Researcher: The target is a BsuPI domain-containing intracellular proteinase inhibitor from Candidatus Thorarchaeota, with this sequence: MIEKLGGVGLVDAETGERVQLGSNVVEAYYKMFGLLNQTILEEGEVGIESAYFDPVSIESGQYSRLTLMLRNNDNMTHHLYVDITTAAGNFSVLWHGTEITPTSSAGNTTFSLDVGEVGPGDVYGTAPLVTAYLPQGVVLSTYIVVITLRTESGVVAQETLLLTVT

The starting minibinder is: DDDDEIDKIFIAMFKFEDDNYKKHKKMLQRLIKQSKSPRRRRRLRRIEREFKRNFKAAMRKIRKLYKAAKKQ

Structure prediction before any mutation:
């Protein structure tokens, strides 16, 4: 049985348990393929505590939730921005009910989210919706999605994820 | 001619996948080169392997569909 990789084969032929698609299954899937990395942030760090797609595989035009947990372990408030970047041009991002207008640079498409101020010791959670539209006939494509966290001082963290679209 | 139309469709599908792979591989290689952390580089290399496997799987699916379309 195909595991893994393309996502459709989450079935363990013997146990069946790994086909359950809940938040725990999504995290297990990402850990199995090394795509979800929970970061332990040190004192003073501003960073991405976790980032993952739920689900990791979608049909063309359907949304995946990009779950982000952003942590401010610094002793002062920071204004956070999140950039969602891909090399593909057919992405759409919805955040707080609004379609985010992307910018293009050097063949990359970037969607910027103005998160706002996050206080000392706080964690901010958000889940923009992401989809990609495949051209007619294309049955499967995988995208690399880069999540960049910025403050007023510049880039402070970055994560890289995979999203599969069918 | 219907046979020519089928070929045009599959050529476009192969081109889309190849272009997508090249663009994302270039972006990923840049990220690896810019990474200062050995741990981050190892994670990016794992992502690169998974991405390549997914590309190969997509190409296999397109080839199977092409073969099936030509059997008609």
């Amino acid at each position: 049985m195909i595991e893994k990789l393309g996502g459709v084969g989450l079935v363990d032929a013997e146990t069946g348990e790994r086909v359950q698609l809940g938040s725990n299954v999504v995290e297990a899937y990402y850990k199995m393929f090394g795509l979800l990395n929970q970061t332990i942030l040190e004192e003073g760090e501003v960073g991405i505590e976790s980032a993952y797609f739920d689900p990791v595989s979608i049909e063309s035009g359907q949304y995946s939730r990009l779950t982000l947990m952003l942590r401010n372990n610094d002793n002062m408030t920071h204004h956070l921005y999140v950039d969602i970047t891909t090399a593909a041009g057919n992405f759409s991002v919805l955040w707080h009910g609004t379609e985010i207008t992307p910018t293009s640079s050097a063949g990359n498409t970037t969607f910027s989210l103005d998160v706002g101020e996050v206080g000392p010791g706080d964690v901010y959670g958000t889940a923009p919706l992401v989809t990609a539209y495949l051209p007619q006939g294309v049955v499967l494509s995988t995208y690399i999605v880069v999540i960049t966290l910025r403050t007023e001082s510049g880039v402070v963290a970055q994560e890289t994820l995979l999203l599969t679209v069918t | 001619d219907d046979d020519d139309e089928i070929d045009k469709i599959f050529i476009a599908m192969f081109k889309f996948e190849d272009d997508n792979y090249k663009k994302h591989k270039k972006m990923l290689q840049r990220l690896i080169k810019q990474s200062k952390s050995p741990r981050r580089r190892r994670r990016l290399r794992r992502i690169e392997r998974e991405f390549k496997r997914n590309f190969k799987a997509a190409m296999r699916k397109i080839r199977k569909l092409y073969k099936a379309a030509k059997k008609q």

Modeller: Every structure and binding effect here is a computational prediction, not a measurement.

Researcher: The first candidate has tyrosine in place of the binder's Phe16, lysine in place of Arg43 and lysine in place of Asn54. On the target, Phe16 packs against Leu134, Pro135 and Val138; Arg43 contacts Asn37, Glu159 and the Thr160 backbone; Asn54 hydrogen-bonds to Thr142. How does this look for binding?

Modeller: Promising: predicted binding improves greatly, and this becomes the template, the design that further edits build on. Tyr16 keeps the target's Pro135 and Val138 while hydrogen-bonding to Asn90 and Tyr143. Lys43 retains only the salt bridge to Glu159, and Lys54 simply packs on Thr142. The binder's Glu17 also gains a hydrogen bond to the target's Ser141. Tyrosine's hydroxyl is a plausible contributor, but the edits share the credit.

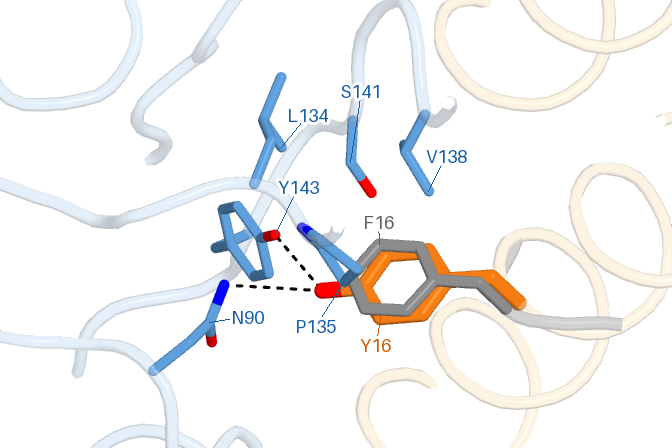
Tyrosine in place of Phe16 near Asn90 and Tyr143, with the old side chain gray, the new one orange and target residues blue. Only one of the repeated predictions is pictured each time, with dashes for its possible hydrogen bonds; the description keeps to bonds found in a majority of the models.

Researcher: Take tyrosine in place of Asn20, threonine in place of Leu31 and methionine in place of Ile62. Asn20 hydrogen-bonds to the target's Ser141 and Thr142 backbone and packs on Tyr143; Leu31 meets Val146; Ile62 grazes Val139. Is affinity intact?

Modeller: No, predicted affinity drops sharply, and no reliable bound arrangement emerges. Tyrosine may be too bulky for asparagine's close polar fit, though the other edits could contribute.

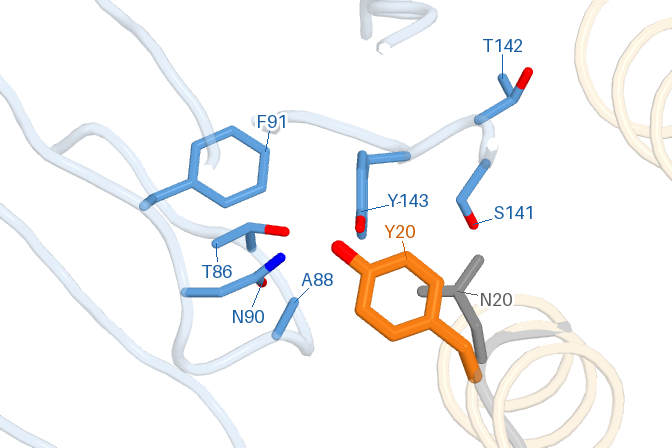
Tyrosine in place of Asn20, overlaid on the template's pose near the target's Ser141, Thr142 and Tyr143.

Researcher: Leu28 packs on the target's Ile144. What is the impact of arginine in its place?

Modeller: Predicted binding strength decreases greatly, and the binder's placement becomes uncertain. A long, charged side chain probably covers this hydrophobic strand residue less well than leucine does.

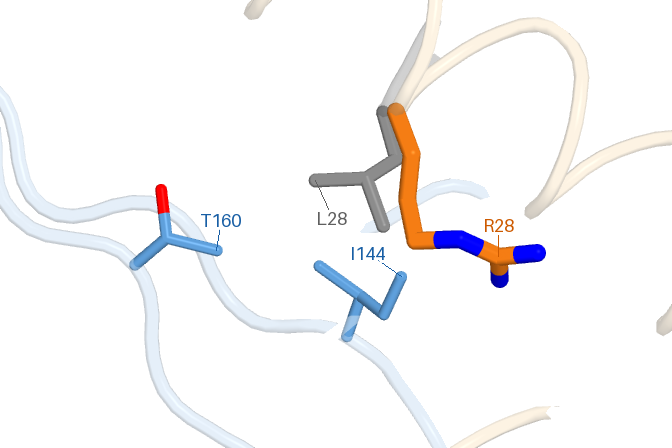
Arginine in place of Leu28, overlaid on the template's pose near the target's Ile144 and Thr160.

Researcher: Consider arginine in place of Met13, asparagine in place of Arg40 and tyrosine in place of Ala58. The original residues contact the target's Gly137, Gln158 backbone and Leu140, respectively. Is this an improvement?

Modeller: No, a large predicted regression, with no dependable docking. Arginine and tyrosine might crowd the target's loop, and asparagine may fall short of Gln158, but these effects cannot be separated.

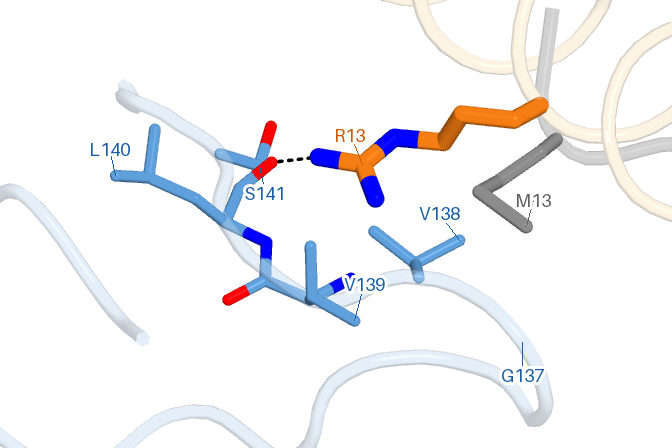
Arginine in place of Met13, near the target's Gly137, Val138 and Val139.

Researcher: Glu17, in the first helix, packs against the target's Ser141 and hydrogen-bonds to it. Does threonine in its place disrupt association?

Modeller: Yes, predicted association is badly disrupted. Thr17 loses the target's Ser141 and only brushes Leu140. It is probably too short to reach the serine, and its branching is also less favorable in a helix.

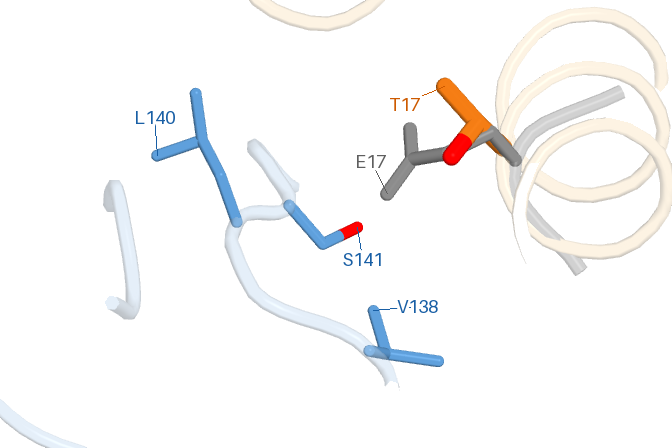
Threonine in place of Glu17, near the target's Leu140 and Ser141.

Researcher: How about leucine in place of Tyr16, leucine in place of Arg30 and asparagine in place of Lys61? Tyr16 links the target's Asn90 and Tyr143 with Pro135 and Val138, Arg30 skims Asn108, and Lys61 rests on Leu140.

Modeller: Poor; modelled binding deteriorates greatly. Leu16 keeps only the target's Val138, Leu30 has no lasting contact, and Asn61 hardly reaches Leu140. The binder's Glu17 and Asn20 also lose contacts with Ser141, and Ala58 with Leu140. Removing the tyrosine may loosen this whole region, although it is not tested alone here.

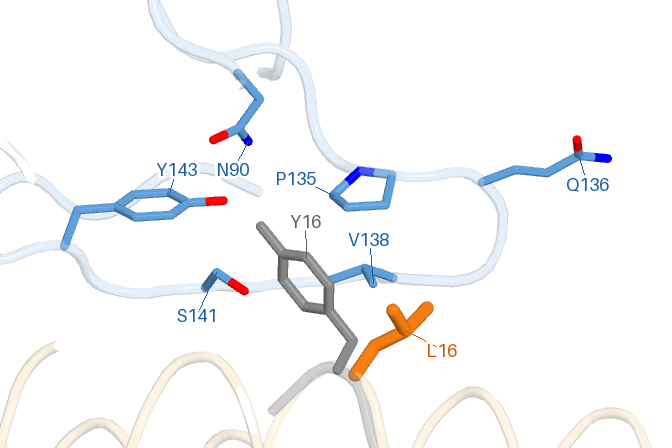
Leucine in place of Tyr16, near the target's Asn90, Val138 and Tyr143.

Researcher: Now glutamine in place of Asn20, glutamate in place of Arg40 and arginine in place of Phe51. Asn20 bonds to the target's Ser141 and Thr142, Arg40 to the Gln158 backbone, and Phe51 covers Thr142, Ile144 and Leu162. Does affinity hold?

Modeller: No, computed affinity falls steeply, leaving no trustworthy complex. Putting charge on that largely hydrophobic patch is a likely cost. Glutamine's extra length and the charge reversal at binder position 40 may matter too.

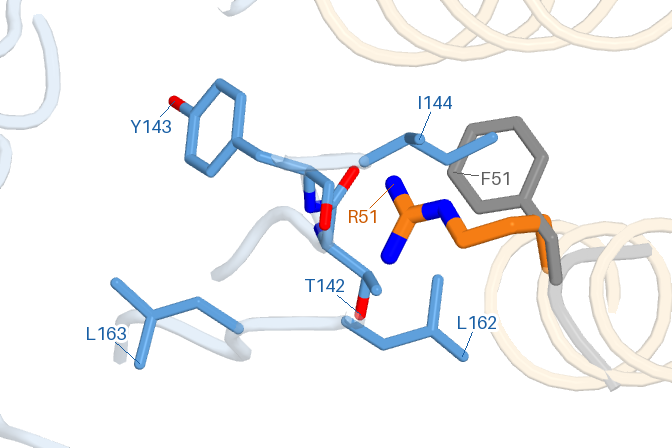
Arginine in place of Phe51, overlaid on the template's pose near the target's Thr142, Ile144 and Leu162.

Researcher: What is the effect of isoleucine in place of Glu17, glycine in place of His24 and methionine in place of Lys54? Glu17 holds the target's Ser141, and Lys54 touches Thr142. His24 hydrogen-bonds to Thr86 and the Ala87 backbone while packing on Tyr143 and Ile144.

Modeller: Predicted binding strength decreases greatly, with no clear binding mode. Isoleucine cannot supply glutamate's hydrogen bond, while glycine removes histidine's ring and tends to weaken helices. No single edit can be blamed.

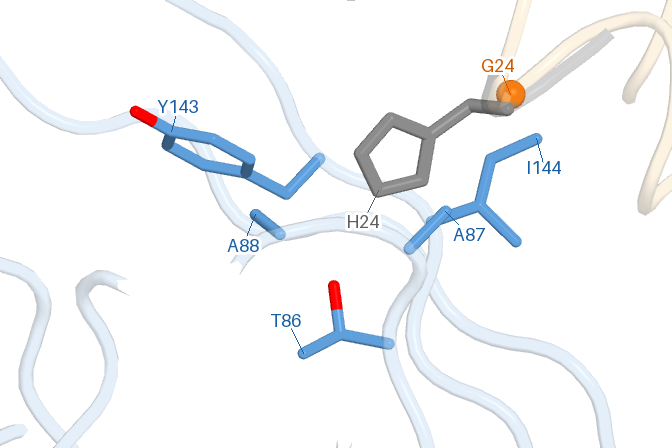
Glycine in place of His24, overlaid on the template's pose near the target's Thr86, Ala87 and Tyr143.

Researcher: Does phenylalanine in place of His24, on its own, improve on histidine's contacts with the target's Thr86, Ala87, Tyr143 and Ile144?

Modeller: No, it is a large predicted regression, and the binder cannot be placed reliably. Phenylalanine offers a larger ring without nitrogens, which suggests the site needs histidine's hydrogen bonding, its compact size, or both.

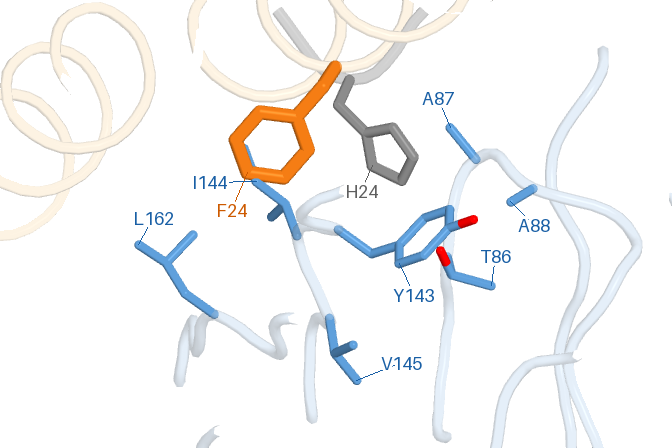
Phenylalanine in place of His24, overlaid on the template's pose near the target's Thr86, Ala87 and Ile144.

Researcher: Lys54, in the second helix, packs on the target's Thr142. Does arginine in its place disrupt association?

Modeller: No, predicted association is essentially unaffected, and the template keeps lysine. Arg54 still meets the target's Thr142, adding packing on Leu162 and a hydrogen bond to Thr164. Those extra contacts bring no evident gain; either long, positive side chain seems adequate.

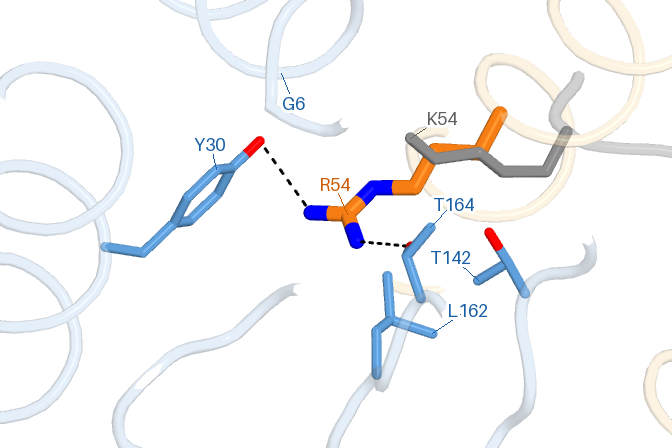
Arginine in place of Lys54, near the target's Thr142, Leu162 and Thr164.

Researcher: How does binding look with isoleucine in place of Glu17, lysine in place of Arg40 and glutamate in place of Lys54? The template's residues contact the target's Ser141, Gln158 backbone and Thr142, respectively.

Modeller: Poor; predicted binding deteriorates severely, and no convincing arrangement appears. Losing Glu17 could be enough, given the threonine result, but the other edits remain possible causes.

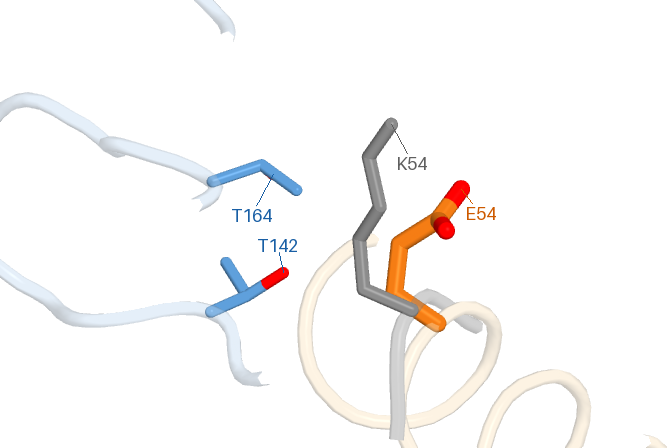
Glutamate in place of Lys54, overlaid on the template's pose near the target's Thr142 and Thr164.

Researcher: Tyr16 bonds to the target's Asn90 and Tyr143 and lies against Pro135 and Val138. Does valine in its place leave affinity intact?

Modeller: No, predicted affinity drops heavily. Val16 touches only the target's Val138, and the binder's Asn20 loses its hydrogen bond to Ser141, as happened in the leucine candidate. A smaller aliphatic side chain apparently cannot span this site or support the neighboring polar contacts.

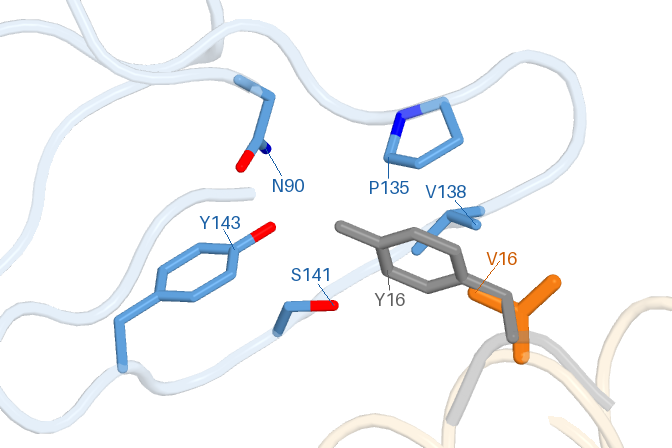
Valine in place of Tyr16, near the target's Pro135, Val138 and Tyr143.

Researcher: Ile47 packs on the target's Thr160 and Leu162. What does histidine in its place do to binding strength?

Modeller: Computed binding strength decreases greatly. His47 packs on the target's Thr160 and hydrogen-bonds to it, but loses Leu162. The new polar contact seems a poor exchange for hydrophobic coverage of that strand.

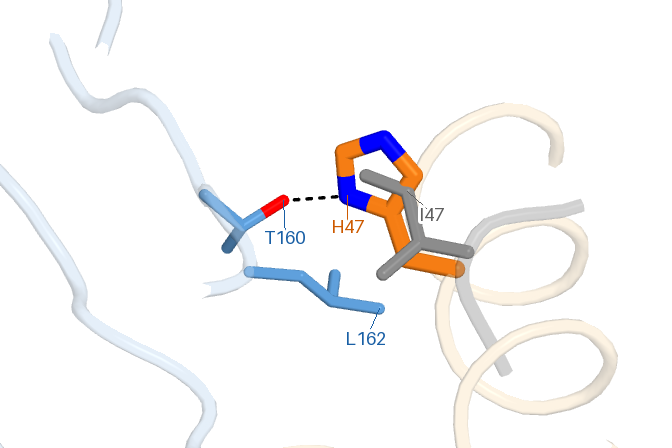
Histidine in place of Ile47, near the target's Thr160 and Leu162.

Researcher: Asn20 hydrogen-bonds to the target's Ser141 and Thr142 backbone, beside Tyr143. Is isoleucine in its place an improvement?

Modeller: No, a major predicted regression. Ile20 still packs on the target's Tyr143, but the hydrogen bonds vanish, and the binder's Met27 loses Ala87. Together with the tyrosine and glutamine candidates, this suggests that a short amide suits the edge of this strand.

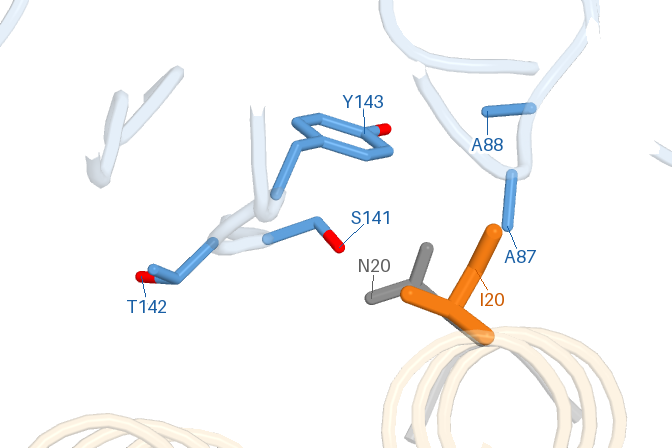
Isoleucine in place of Asn20, near the target's Ser141, Thr142 and Tyr143.

Researcher: Does glutamate in place of Lys54, this time alone, disrupt association? The lysine lies against the target's Thr142.

Modeller: Yes, predicted association is plainly weakened, though less than when this edit had company. Glu54 still packs on the target's Thr142, so the contacts do not explain the loss. Since arginine is tolerated, negative charge may be the difficulty.

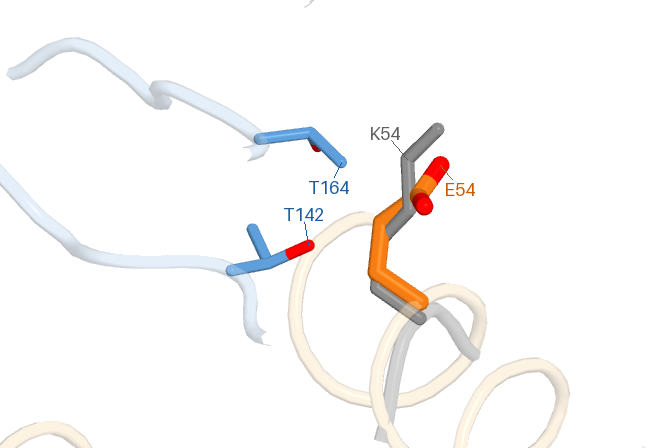
Glutamate in place of Lys54, near the target's Thr142 and Thr164.

Researcher: Lys61 rests on the target's Leu140. How does glycine in its place look?

Modeller: Poor; predicted binding clearly deteriorates. Gly61 makes no consistent contact with the target. Lysine's hydrocarbon stem probably provides useful packing on the loop, and glycine may also loosen the helix.

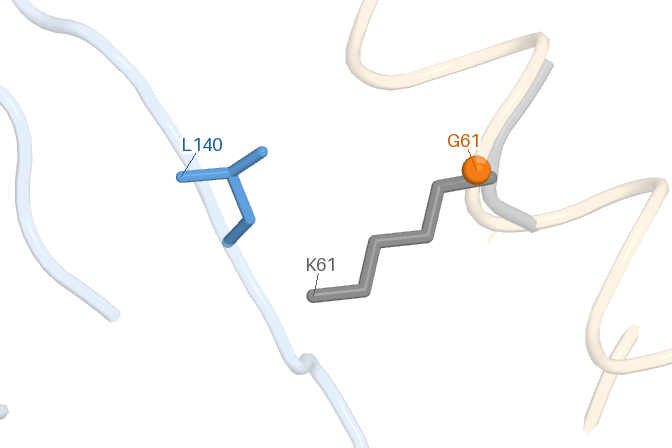
Glycine in place of Lys61, near the target's Leu140.

Researcher: Take asparagine in place of Met13, lysine in place of Leu28 and aspartate in place of Ala58. The old residues pack on the target's Gly137, Ile144 and Leu140, respectively. Is affinity preserved?

Modeller: No, predicted affinity plainly drops, despite new contacts. Asn13 hydrogen-bonds to the target's Gly137 and Val139 backbone and packs on Val138. Lys28 keeps Ile144, and Asp58 keeps Leu140 while bonding to Thr142. The binder's Tyr16, Arg39 and Ile62 gain the target's Ser141, Glu45 and Leu140, respectively, while its Leu44 loses Thr160. The cost of stripping water from charges beside hydrophobic residues may outweigh the gains, but no edit is isolated.

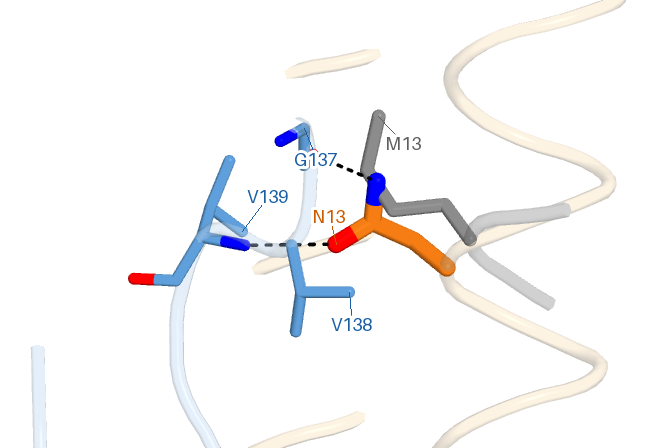
Asparagine in place of Met13, near the target's Gly137, Val138 and Val139.

Researcher: Leu31 packs on the target's Val146. What is the impact of valine in its place?

Modeller: Predicted binding strength clearly increases, and this becomes the template. Val31 packs on the same target residue, so the contacts leave the gain unexplained. A shorter side chain that remains hydrophobic may fit more comfortably.

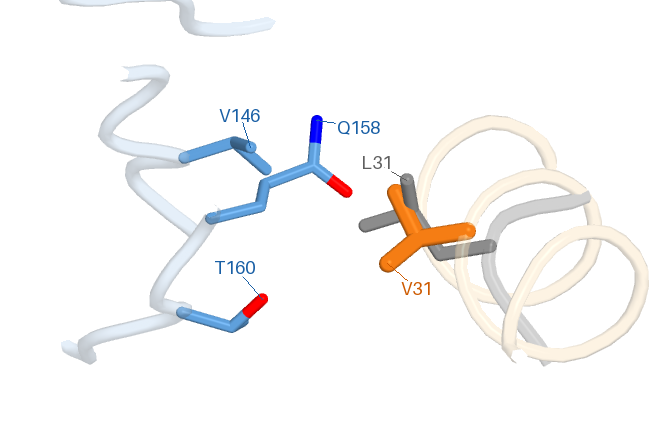
Valine in place of Leu31, near the target's Val146, Gln158 and Thr160.

Researcher: Which design comes out best overall?

Modeller: The valine candidate, which carries Tyr16, Val31, Lys43 and Lys54. It is predicted to bind far better than the starting design, with a confidently modelled interface. Its sequence is: DDDDEIDKIFIAMFKYEDDNYKKHKKMLQRVIKQSKSPRRRRKLRRIEREFKRKFKAAMRKIRKLYKAAKKQ

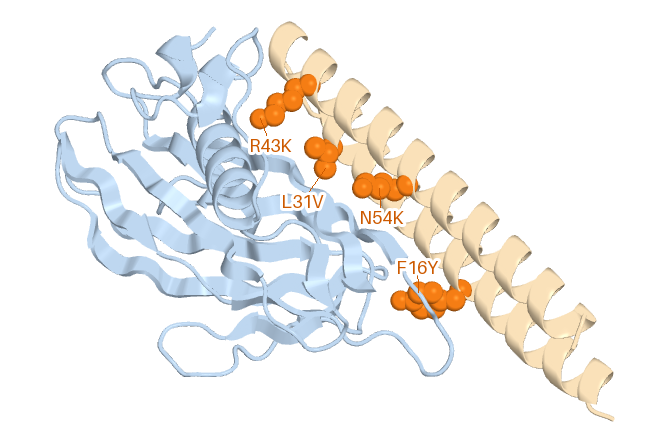
The final complex, with the target pale blue, the binder pale orange and side chains that differ from the start as orange spheres.

Researcher: What does this target want from a binder?

Modeller: The predictions favor precise polar contacts from the first helix: Tyr16 reaching the target's Asn90 and Tyr143, Glu17 at Ser141, Asn20 at Ser141 and the Thr142 backbone, and His24 at Thr86 and Ala87. A single substitution at any of these binder positions is enough for a large predicted loss.

Alongside, they favor hydrophobic cover for the target's strands: the binder's Leu28 on Ile144, a compact Val31 on Val146, and Ile47 across Thr160 and Leu162. The binder's Met27 and Phe51 join that patch, though neither is tested alone. On the second helix, lysine or arginine suits position 54, Lys61 packs usefully on the target's Leu140, and Lys43 pairs with its Glu159.

The predictions argue against replacing the polar anchors with hydrophobic side chains, putting charged or polar groups on the hydrophobic patch, glutamate at binder position 54 and glycine at 61. Extra hydrogen bonds alone do not ensure better predicted binding.